# Design review of an antibody Fv against a bacterial DUF1905 domain-containing protein

Target sequence: MEFRFSGEIWHWRGPSPFYFVTMPEDQCRELHEVSAAVSYGWGCVPCTVTLGDTTWQTSMFPKDGRYLVPLKAKVRRAEDVDEGMVVDLRLAVSS

Starting Fv: VH: QITLKESGPTLVKPTQTLTLTCTFSGFSEDDPGIVLSWIRQPPGKALEWLASINLYDGKKNNPSLKSRLTVTKDTSKNQVVLTMTNMDPVDTATYYCARSDTGDDRAIGLDVWGQGTLVTVSS VL: DIQMTQSPSSLSTSVGDRVTITCRASQGIGSYLAWYQQKPGKAPKLLIYAASNLYSGVASRFSGSGSGTDFTFTISSLQPEDVATYFCQQDKRALLTFGQGTKLEIK

Predicted structure:
């Protein structure tokens, strides 16, 4: 199962600094239909993400009916991206 | 260095409310999946999960105990607090605070534990 | 709830022997299983995560395998310091559950 979308990098204001791109609502509905089979723990969904020339593994976080894609500091440095930028993501979910 | 330490009373009378505090430090800011859990172990018995809280207000309680349990956080003090009402001698156990990480593509398990605190419930 | 059942409940064997402990989940949990060692009076220590991955700093004589419902923990050559109770734990669900434990002793 593969998704492609664009989104703005935003900063979560909490005890730890997290940077996310939010998956579009229509794609979230599609993923939610199979989420029980592909999720673990608190509903986190393992995925492989590509931004520019960087590919990494992470898990998406379920929040408010959407999925949040974390952009780790190493990825943000490698692709020279930061909060407020719009990025294009390619994302694969497998079981 | 990641550390967790449980604090609170070691002796509680039946029907009283237990309040335990877990003080934590040293977490990675790049890992959004961190979860803090309360787990107890009666002497000579299996581990029992009580409650968990994540760093962004998600909470889960053991359904067999849910009416007795409240878990809260105080991010200004790096603390998570467990409250357990109506204590009974069967609740005598060592109470642990532990950390897990669920935000990677693999669940890491409970990789950091506090040393635990023995809570005795007797009249 | 996902129940975890360990076998055997206790085991007594000799230094240098291969030790095998099994854990069965009441429903499929993929590879979302961890193994812990607990010595008397101490907190549990993580040994294996995601069914088969050795946690950092853990001796290579410890290993794990399995997926779905049936999981195996192995000590390739038992050492005196391995006397402890061993637990499995699933984290497929946020409602964590543990095996009842296997007490390991040396003859």
């Amino acid at each position: 199962m593969e998704f492609r979308f664009s989104g703005e990098i935003w900063h979560w204001r909490g005890p730890s600094p997290f940077y996310f791109v939010t998956m579009p609502e229509d794609q979230c509905r599609e993923l939610h239909e199979v989420s029980a089979a592909v999720s673990y723990g608190w509903g986190c969904v393992p995925c492989t993400v590509t931004l520019g020339d960087t590919t990494w593994q992470t898990s998406m976080f379920p929040k408010d009916g959407r999925y949040l894609v974390p952009l780790k500091a190493k990825v943000r440095r490698a692709e020279d991206v930061d909060e407020g930028m719009v990025v294009d993501l390619r994302l694969a979910v497998s079981s | 260095q990641i550390t967790l330490k449980e604090s609170g009373p070691t002796l509680v009378k039946p029907t009283q409310t237990l309040t335990l505090t877990c003080t934590f430090s040293g977490f990675s800011e790049d890992d959004p999946g961190i979860v803090l859990s309360w787990i107890r172990q009666p002497p000579g018995k299996a581990l029992e999960w009580l409650a968990s809280i994540n760093l962004y207000d998600g909470k889960k309680n053991n359904p067999s105990l849910k009416s007795r349990l409240t878990v809260t956080k105080d991010t200004s003090k790096n603390q998570v607090v467990l409250t357990m009402t109506n204590m009974d001698p069967v609740d005598t156990a060592t109470y642990y605070c532990a950390r897990s990480d669920t935000g990677d593509d693999r669940a890491i398990g409970l990789d950091v534990w506090g040393q635990g605190t023995l809570v005795t419930v007797s009249s | 709830d996902i129940q975890m059942t360990q076998s055997p409940s206790s085991l007594s064997t000799s230094v240098g022997d291969r030790v095998t402990i099994t854990c069965r989940a009441s429903q499929g949990i993929g590879s979302y299983l961890a193994w812990y060692q607990q010595k008397p009076g101490k907190a549990p220590k993580l040994l294996i995560y995601a069914a088969s991955n050795l946690y950092s700093g853990v001796a290579s004589r410890f290993s794990g395998s399995g997926s779905g419902t049936d999981f195996t923990f192995t000590i390739s050559s038992l050492q005196p310091e391995d006397v402890a109770t061993y637990f499995c734990q699933q984290d497929k669900r946020a409602l964590l559950t543990f095996g009842q434990g296997t007490k390991l002793e040396i003859k």

The site comprised strands bearing Phe18, Phe20, Phe61 and the stretch from Gln57 to Ser59, together with loops bearing Trp12, Lys72 and the run from Ser39 to Trp42. All structures and binding outcomes here were computed, and none was measured. Antibody residues are marked VH or VL, while unmarked residues belong to the target. Numbering is sequential along each chain and follows no antibody scheme. The starting Fv served as the first running best.

1. The first mutant had tyrosine in place of VH Ile53, a CDR-H2 residue that only grazed Trp42. Predicted binding stayed about where it was, and the change was not kept. The tyrosine found no lasting contact with the target, which probably left its ring little to contribute. Elsewhere, VL Lys92 gained a hydrogen bond to the Ala36 backbone.

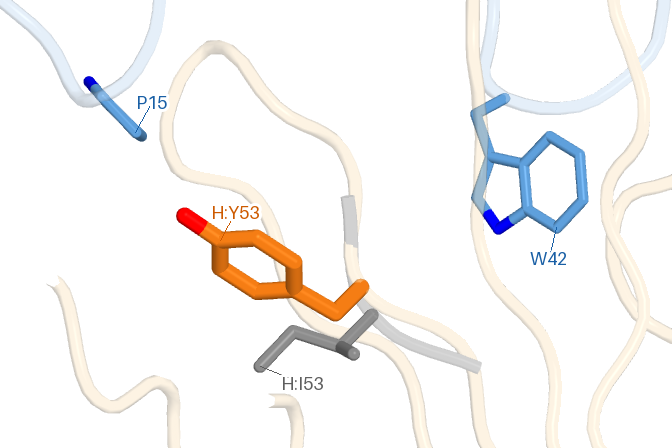
Tyrosine (orange) in place of VH Ile53 (gray), with the target's Pro15 and Trp42 in blue. Here and below, any dashes link polar atoms that lie close in one sampled model; the description keeps to bonds found in a majority of the models.

2. Glutamine went in place of VL Tyr32, whose ring in CDR-L1 lay against Tyr40. The predicted binding outlook was strongly negative, so the tyrosine stayed. The complex could not be modelled with confidence, leaving no reliable contacts to inspect. A flexible, polar amide plausibly could not replace the broad aromatic surface that had met Tyr40.

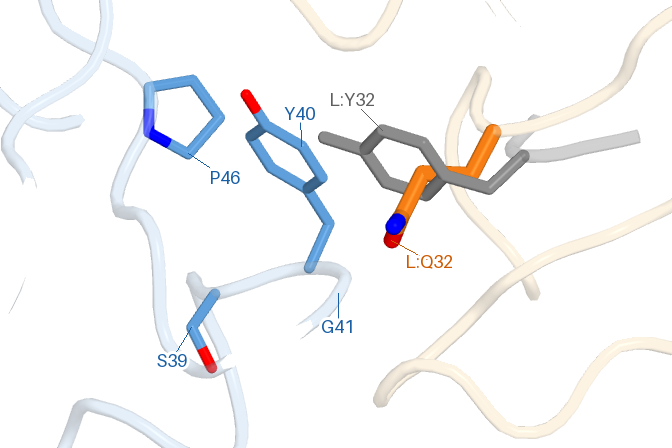
Glutamine in place of VL Tyr32, shown with Ser39, Tyr40, Gly41 and Pro46.

3. This mutant carried tryptophan in place of VH Lys60, which rested against Trp42 from CDR-H2. Following the change, the modelled complex was about equally stable, and lysine was retained. The indole also met Trp42, as did VL Leu96, while VH Tyr56 added contacts with Phe20 and Lys63. The lysine's aliphatic stem may already have covered Trp42 adequately.

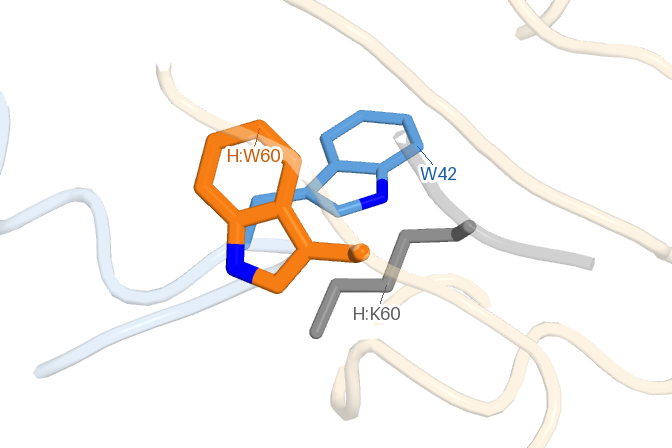
Tryptophan in place of VH Lys60, beside Trp42.

4. Serine was put in place of VH Asn54, another CDR-H2 residue at the fringe of Trp42. When this was modelled, the stability of the complex was essentially unaffected, and the running best stood. Serine sat more fully against Trp42, but either small polar side chain appeared to suit the position.

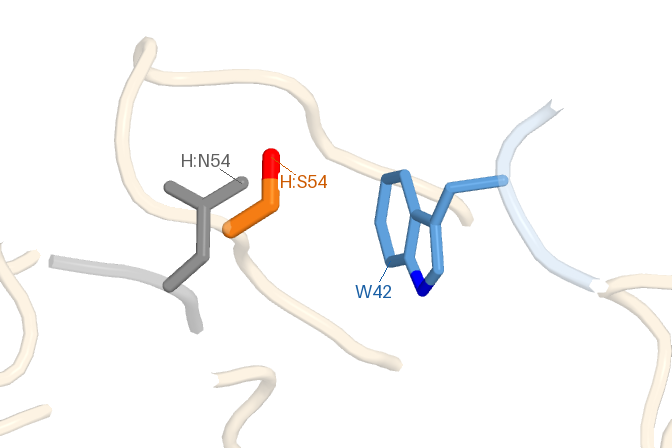
Serine in place of VH Asn54, with Trp42.

5. Next came glutamate in place of VH Asp104, a CDR-H3 residue whose backbone hydrogen-bonded to Ser59. This left predicted affinity about unchanged and was not carried forward. Glutamate bonded to Ser59 backbone to backbone and formed a salt bridge with Lys72. The cost of desolvating and ordering a longer charged side chain may have offset that attraction.

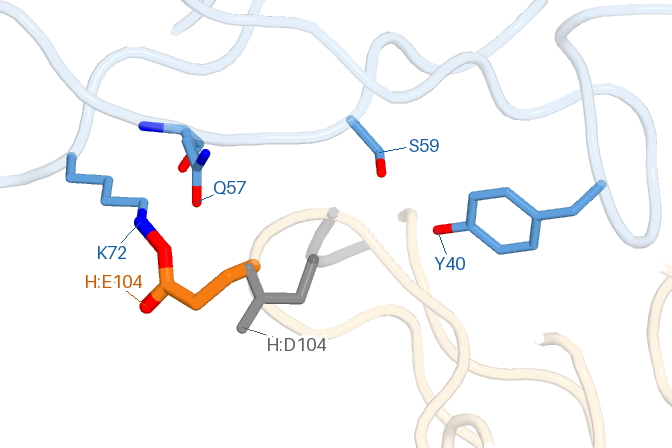
Glutamate in place of VH Asp104, with Tyr40, Gln57, Ser59 and Lys72.

6. Leucine went in place of VH Tyr56, which leaned on Trp12 and Phe61 from CDR-H2. Predicted binding went up sharply, and this mutant became the running best. Leucine nestled among Trp12, Phe18, Phe20 and Phe61, and its backbone hydrogen-bonded to Lys63. A compact, branched hydrocarbon probably fitted this aromatic cluster better than a long ring with a polar tip. Salt bridges also appeared from VH Asp31 to Lys72 and from VH Asp57 to Arg13, while VH Asn54 settled against Trp42 and VH Thr75 left Pro15.

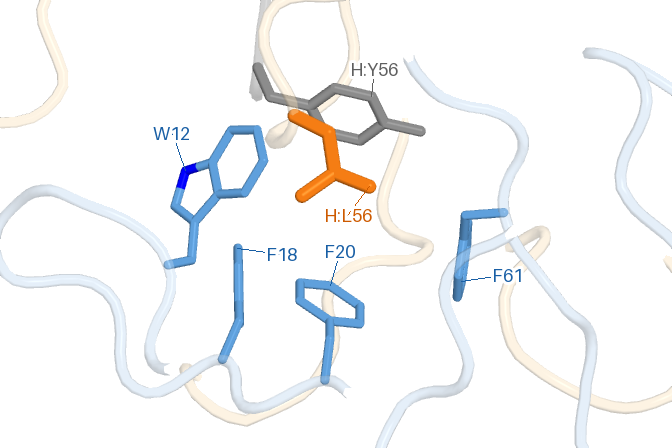
Leucine in place of VH Tyr56, with Trp12, Phe18, Phe20 and Phe61.

7. This mutant had proline in place of VH Ala107, a CDR-H3 residue lying against Tyr40. The computed outlook for binding was positive, and proline joined the running best. Tyr40 remained its partner, so the contacts alone did not explain the gain. Proline may have stiffened the loop in its bound shape while offering a nonpolar ring to the tyrosine.

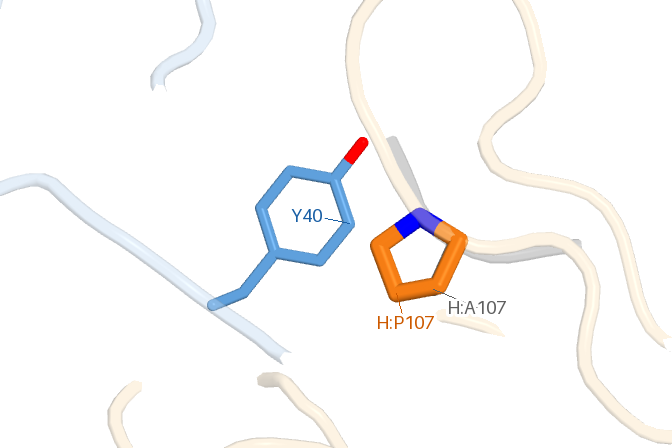
Proline in place of VH Ala107, beside Tyr40.

8. Serine was tried in place of VH Thr102, which touched Tyr40 and Cys44 from CDR-H3 and hydrogen-bonded to Tyr40 through its backbone. Afterward the complex was predicted to be about as stable, and threonine stayed. Serine preserved the interactions with Tyr40 but lost Cys44, suggesting that the threonine methyl group mattered little.

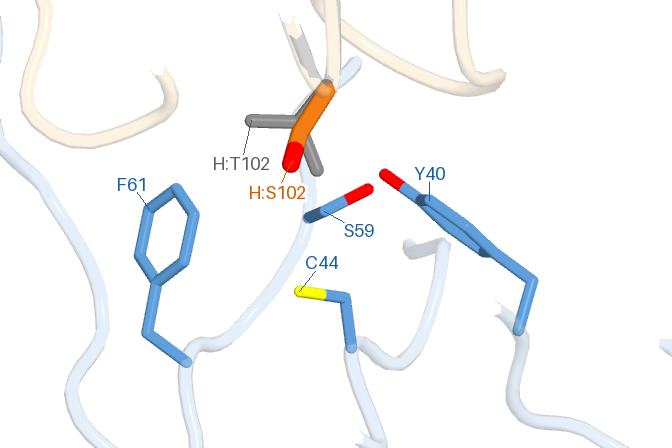
Serine in place of VH Thr102, with Tyr40, Cys44, Ser59 and Phe61.

9. Arginine went in place of VL Ala94, a CDR-L3 residue that lay against Trp42 and shared a main-chain hydrogen bond with Gly41. When modelled, the complex was destabilized, and the change was dropped. Arginine lost those interactions and merely brushed Gly41, probably because it was too bulky for so close an approach. VH contacts shifted too, gaining at Trp12, Pro15 and Ser16 while VH Glu29 left Pro17.

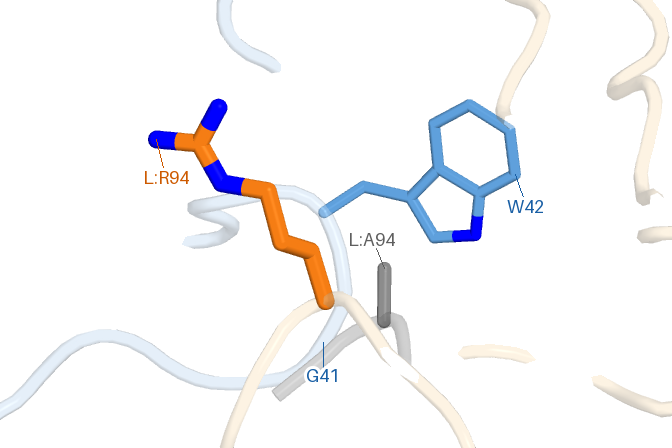
Arginine in place of VL Ala94, with Gly41 and Trp42.

10. This mutant carried phenylalanine in place of VH Glu29, which rested on Pro17 from CDR-H1. The change lowered predicted affinity and was set aside. The ring only skimmed Ser16 and Phe18, and neighbouring VH Asp30 lost its packing with Lys72 and Ala73 along with its hydrogen bond to the Ala73 backbone. The change seemed to have unsettled this part of the loop.

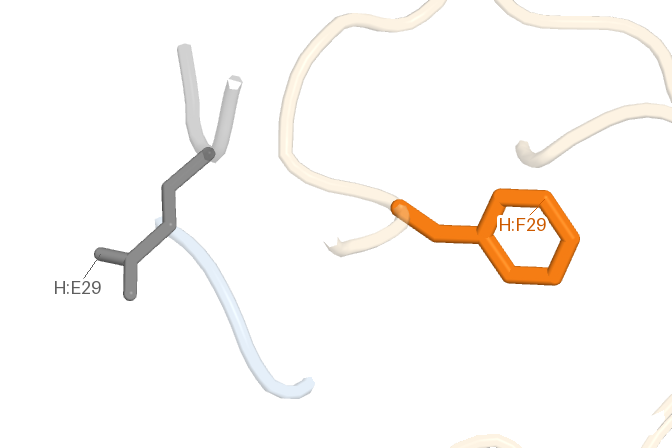
Phenylalanine in place of VH Glu29, with the previous binder overlaid on the new pose and no target residue near enough to draw.

11. Two changes came together: leucine in place of VH Glu29 and glycine in place of VH Asp104. The glutamate had touched Pro17, while the aspartate by now had main-chain hydrogen bonds with Thr58 and Ser59 and a salt bridge with Lys72. Predicted binding went down, and neither change was kept. Leucine made only glancing contact from Ser16 to Phe18, glycine held just Ser59, and VH Asp30 again lost Lys72 and Ala73. This mutant alone could not show which change was responsible.

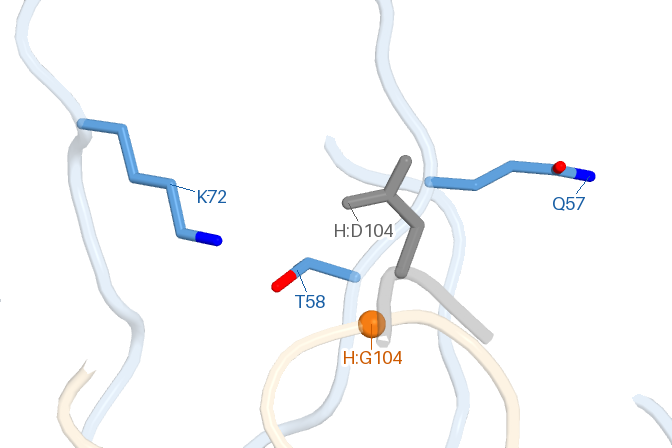
Glycine in place of VH Asp104 in the double mutant, with Gln57, Thr58 and Lys72.

12. Glycine in place of VH Asp104 was then tried alone, removing the carboxylate that paired with Lys72. The predicted binding outlook was neutral, and aspartate remained. Glycine hydrogen-bonded to Ser59, the backbone of VH Gly103 engaged Lys72, and VH Leu55 and VH Asp57 picked up Trp12, although VH Glu29 lost Pro17. The salt bridge appeared dispensable, perhaps because the new contacts compensated.

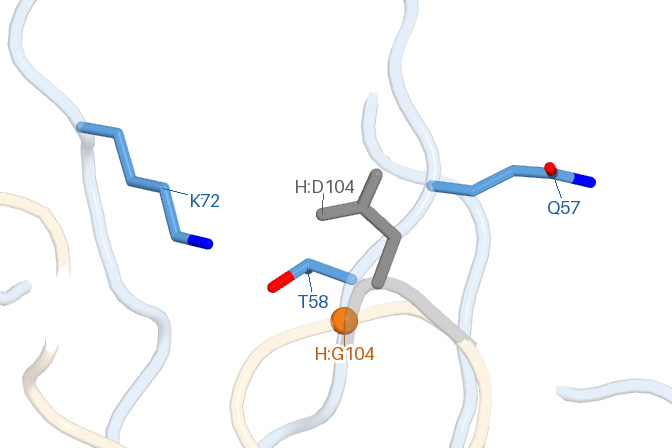
Glycine alone in place of VH Asp104, with Gln57, Thr58 and Lys72.

13. The other half of the pair followed: leucine in place of VH Glu29, the residue against Pro17. With this change the modelled complex was less stable, so glutamate stayed. Leucine had no persistent target contact, VH Leu56 lost its bond to Lys63, and VH Asp30 once more released Lys72 and Ala73. This pointed to leucine as the liability in mutant 11. Since mutant 12 had lost Pro17 without penalty, the likelier cost of a hydrophobic residue here was the disturbance of VH Asp30.

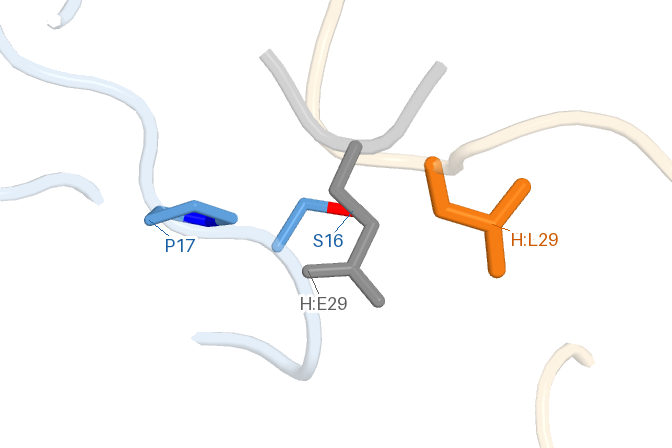
Leucine in place of VH Glu29, with Ser16 and Pro17.

14. Tyrosine went in place of VH Asp105, a CDR-H3 residue in faint contact with Pro46, Gln57, Thr58 and Ser59. In the model the complex was stabilized, and this mutant became the running best. Tyrosine lay across Pro46, Cys47, Gln57 and Thr58, with a hydrogen bond from its backbone to Ser59. Its ring probably covered strand surface that the short, charged aspartate could not, outweighing the loss of packing between VH Thr102 and Tyr40.

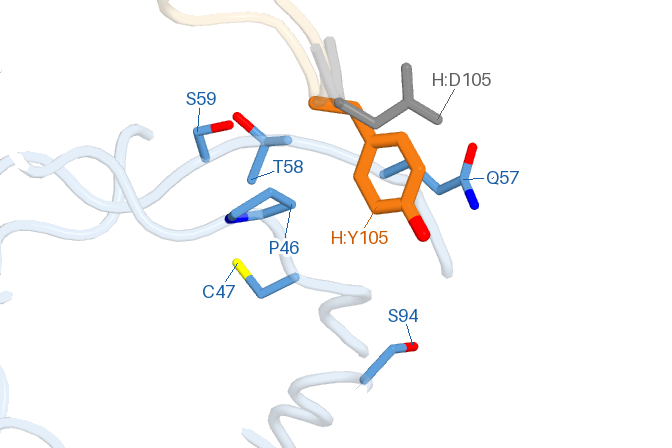
Tyrosine in place of VH Asp105, with Pro46, Cys47, Gln57, Thr58 and Ser59.

15. This mutant had asparagine in place of both VH Asp31 and VL Gly30. The aspartate, in CDR-H1, had formed a salt bridge with Lys72, whereas the glycine, in CDR-L1, had no regular partner. The pair raised predicted affinity, and both entered the running best. VH Asn31 only brushed Phe18 and Lys72, but VL Asn30 hydrogen-bonded to the Ala37 backbone and VL Tyr32 to that of Val38. Those bonds offered a plausible explanation, though neither change was tested alone.

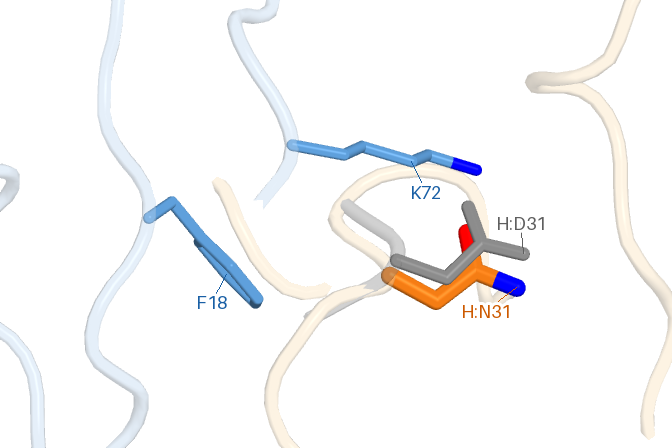
Asparagine in place of VH Asp31, with Phe18 and Lys72.

16. Leucine was put in place of VH Thr102, whose remaining contact was its backbone hydrogen bond to Tyr40. Predicted binding held roughly level, and threonine was retained. Leucine kept the bond and added packing against Tyr40 and Trp42. Taken with the serine result, this suggested that the position worked mainly through its backbone.

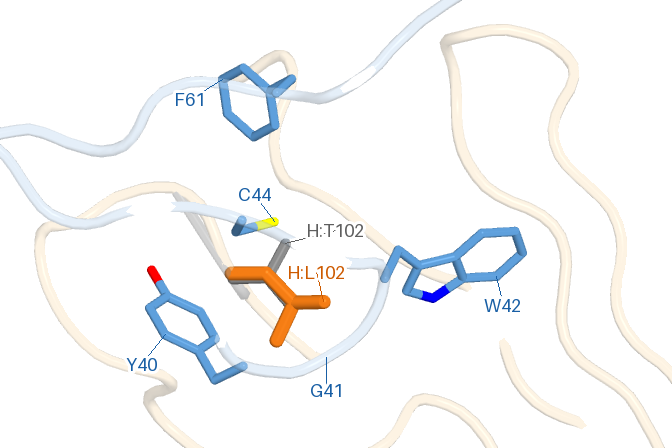
Leucine in place of VH Thr102, with Tyr40, Gly41, Trp42, Cys44 and Phe61.

17. Methionine went in place of VH Gly58, a CDR-H2 residue that scarcely reached Trp42. The computed binding outlook was negative, and glycine stayed. Methionine settled against Trp42 and VH Thr102 regained its packing with Tyr40, but VH Tyr105 lost its bond to Ser59. These contacts did not clearly explain the decline; glycine may have allowed a turn conformation that methionine strained.

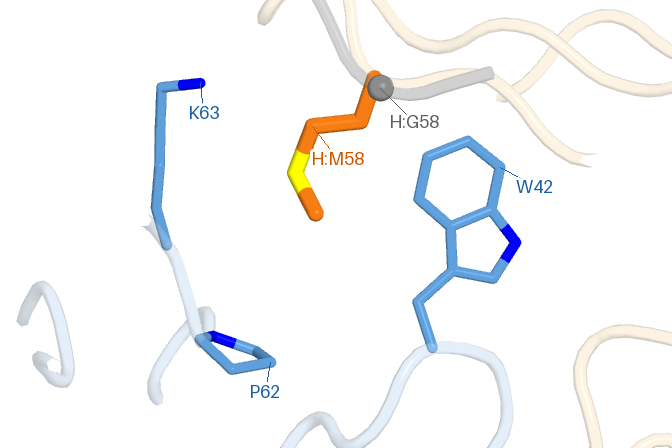
Methionine in place of VH Gly58, with Trp42, Pro62 and Lys63.

18. This mutant combined glutamine in place of VH Asn31, which lightly touched Phe18 and Lys72, with valine in place of VH Pro107, which lay against Tyr40. Following these changes the complex was predicted to be less stable, and neither was kept. Valine still met Tyr40, and glutamine grazed Phe18. New VH contacts formed at Trp12 and Pro15, but VH Glu29 lost Pro17, VH Leu56 lost Phe18 and VL Asn30 lost Ala37. The Fv may have shifted on the site, though neither change could be singled out.

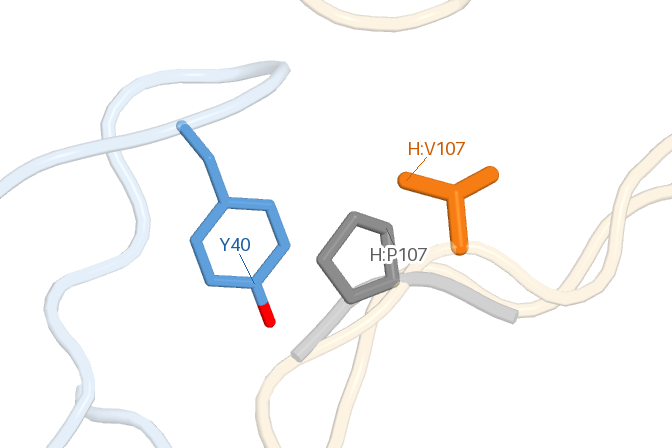
Valine in place of VH Pro107, beside Tyr40.

The best design overall was mutant 15, which had a confidently modelled interface and was predicted to bind far better than the starting Fv. It differed from the start by VH Asn31, VH Leu56, VH Tyr105, VH Pro107 and VL Asn30.

Final Fv: VH: QITLKESGPTLVKPTQTLTLTCTFSGFSEDNPGIVLSWIRQPPGKALEWLASINLLDGKKNNPSLKSRLTVTKDTSKNQVVLTMTNMDPVDTATYYCARSDTGDYRPIGLDVWGQGTLVTVSS VL: DIQMTQSPSSLSTSVGDRVTITCRASQGINSYLAWYQQKPGKAPKLLIYAASNLYSGVASRFSGSGSGTDFTFTISSLQPEDVATYFCQQDKRALLTFGQGTKLEIK

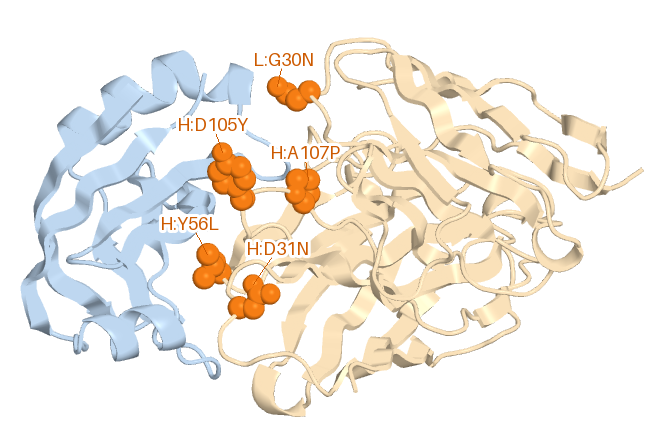
The whole final complex, with the target in pale blue, the Fv in pale orange and side chains that differ from the start as orange spheres.

Against this target, the predictions favored closely fitted nonpolar packing supported by hydrogen bonds involving the backbone. The cluster of Trp12, Phe18, Phe20 and Phe61 strongly preferred leucine to tyrosine at VH 56, with VH Pro32 covering the same phenylalanines. The strand surface around Pro46, Cys47 and Gln57 preferred tyrosine to aspartate at VH 105. Tyr40 was best served by an aromatic ring at VL 32 and proline at VH 107. Gly41 was held by the backbones of VL Asp91, VL Lys92 and the small VL Ala94, and the asparagines at VL 30 and VH 31 were favored as a pair.

The predictions argued against glutamine at VL 32, a long charged side chain at VL 94, methionine for the glycine at VH 58, and the combination of VH Gln31 with VH Val107. They also disfavored hydrophobic residues at VH 29, where glutamate seemed to keep VH Asp30 against Lys72 and Ala73. The changes tried at VH 53, 54, 60, 102 and 104 were tolerated without benefit, and simply adding side-chain bulk against Trp42 brought no predicted gain.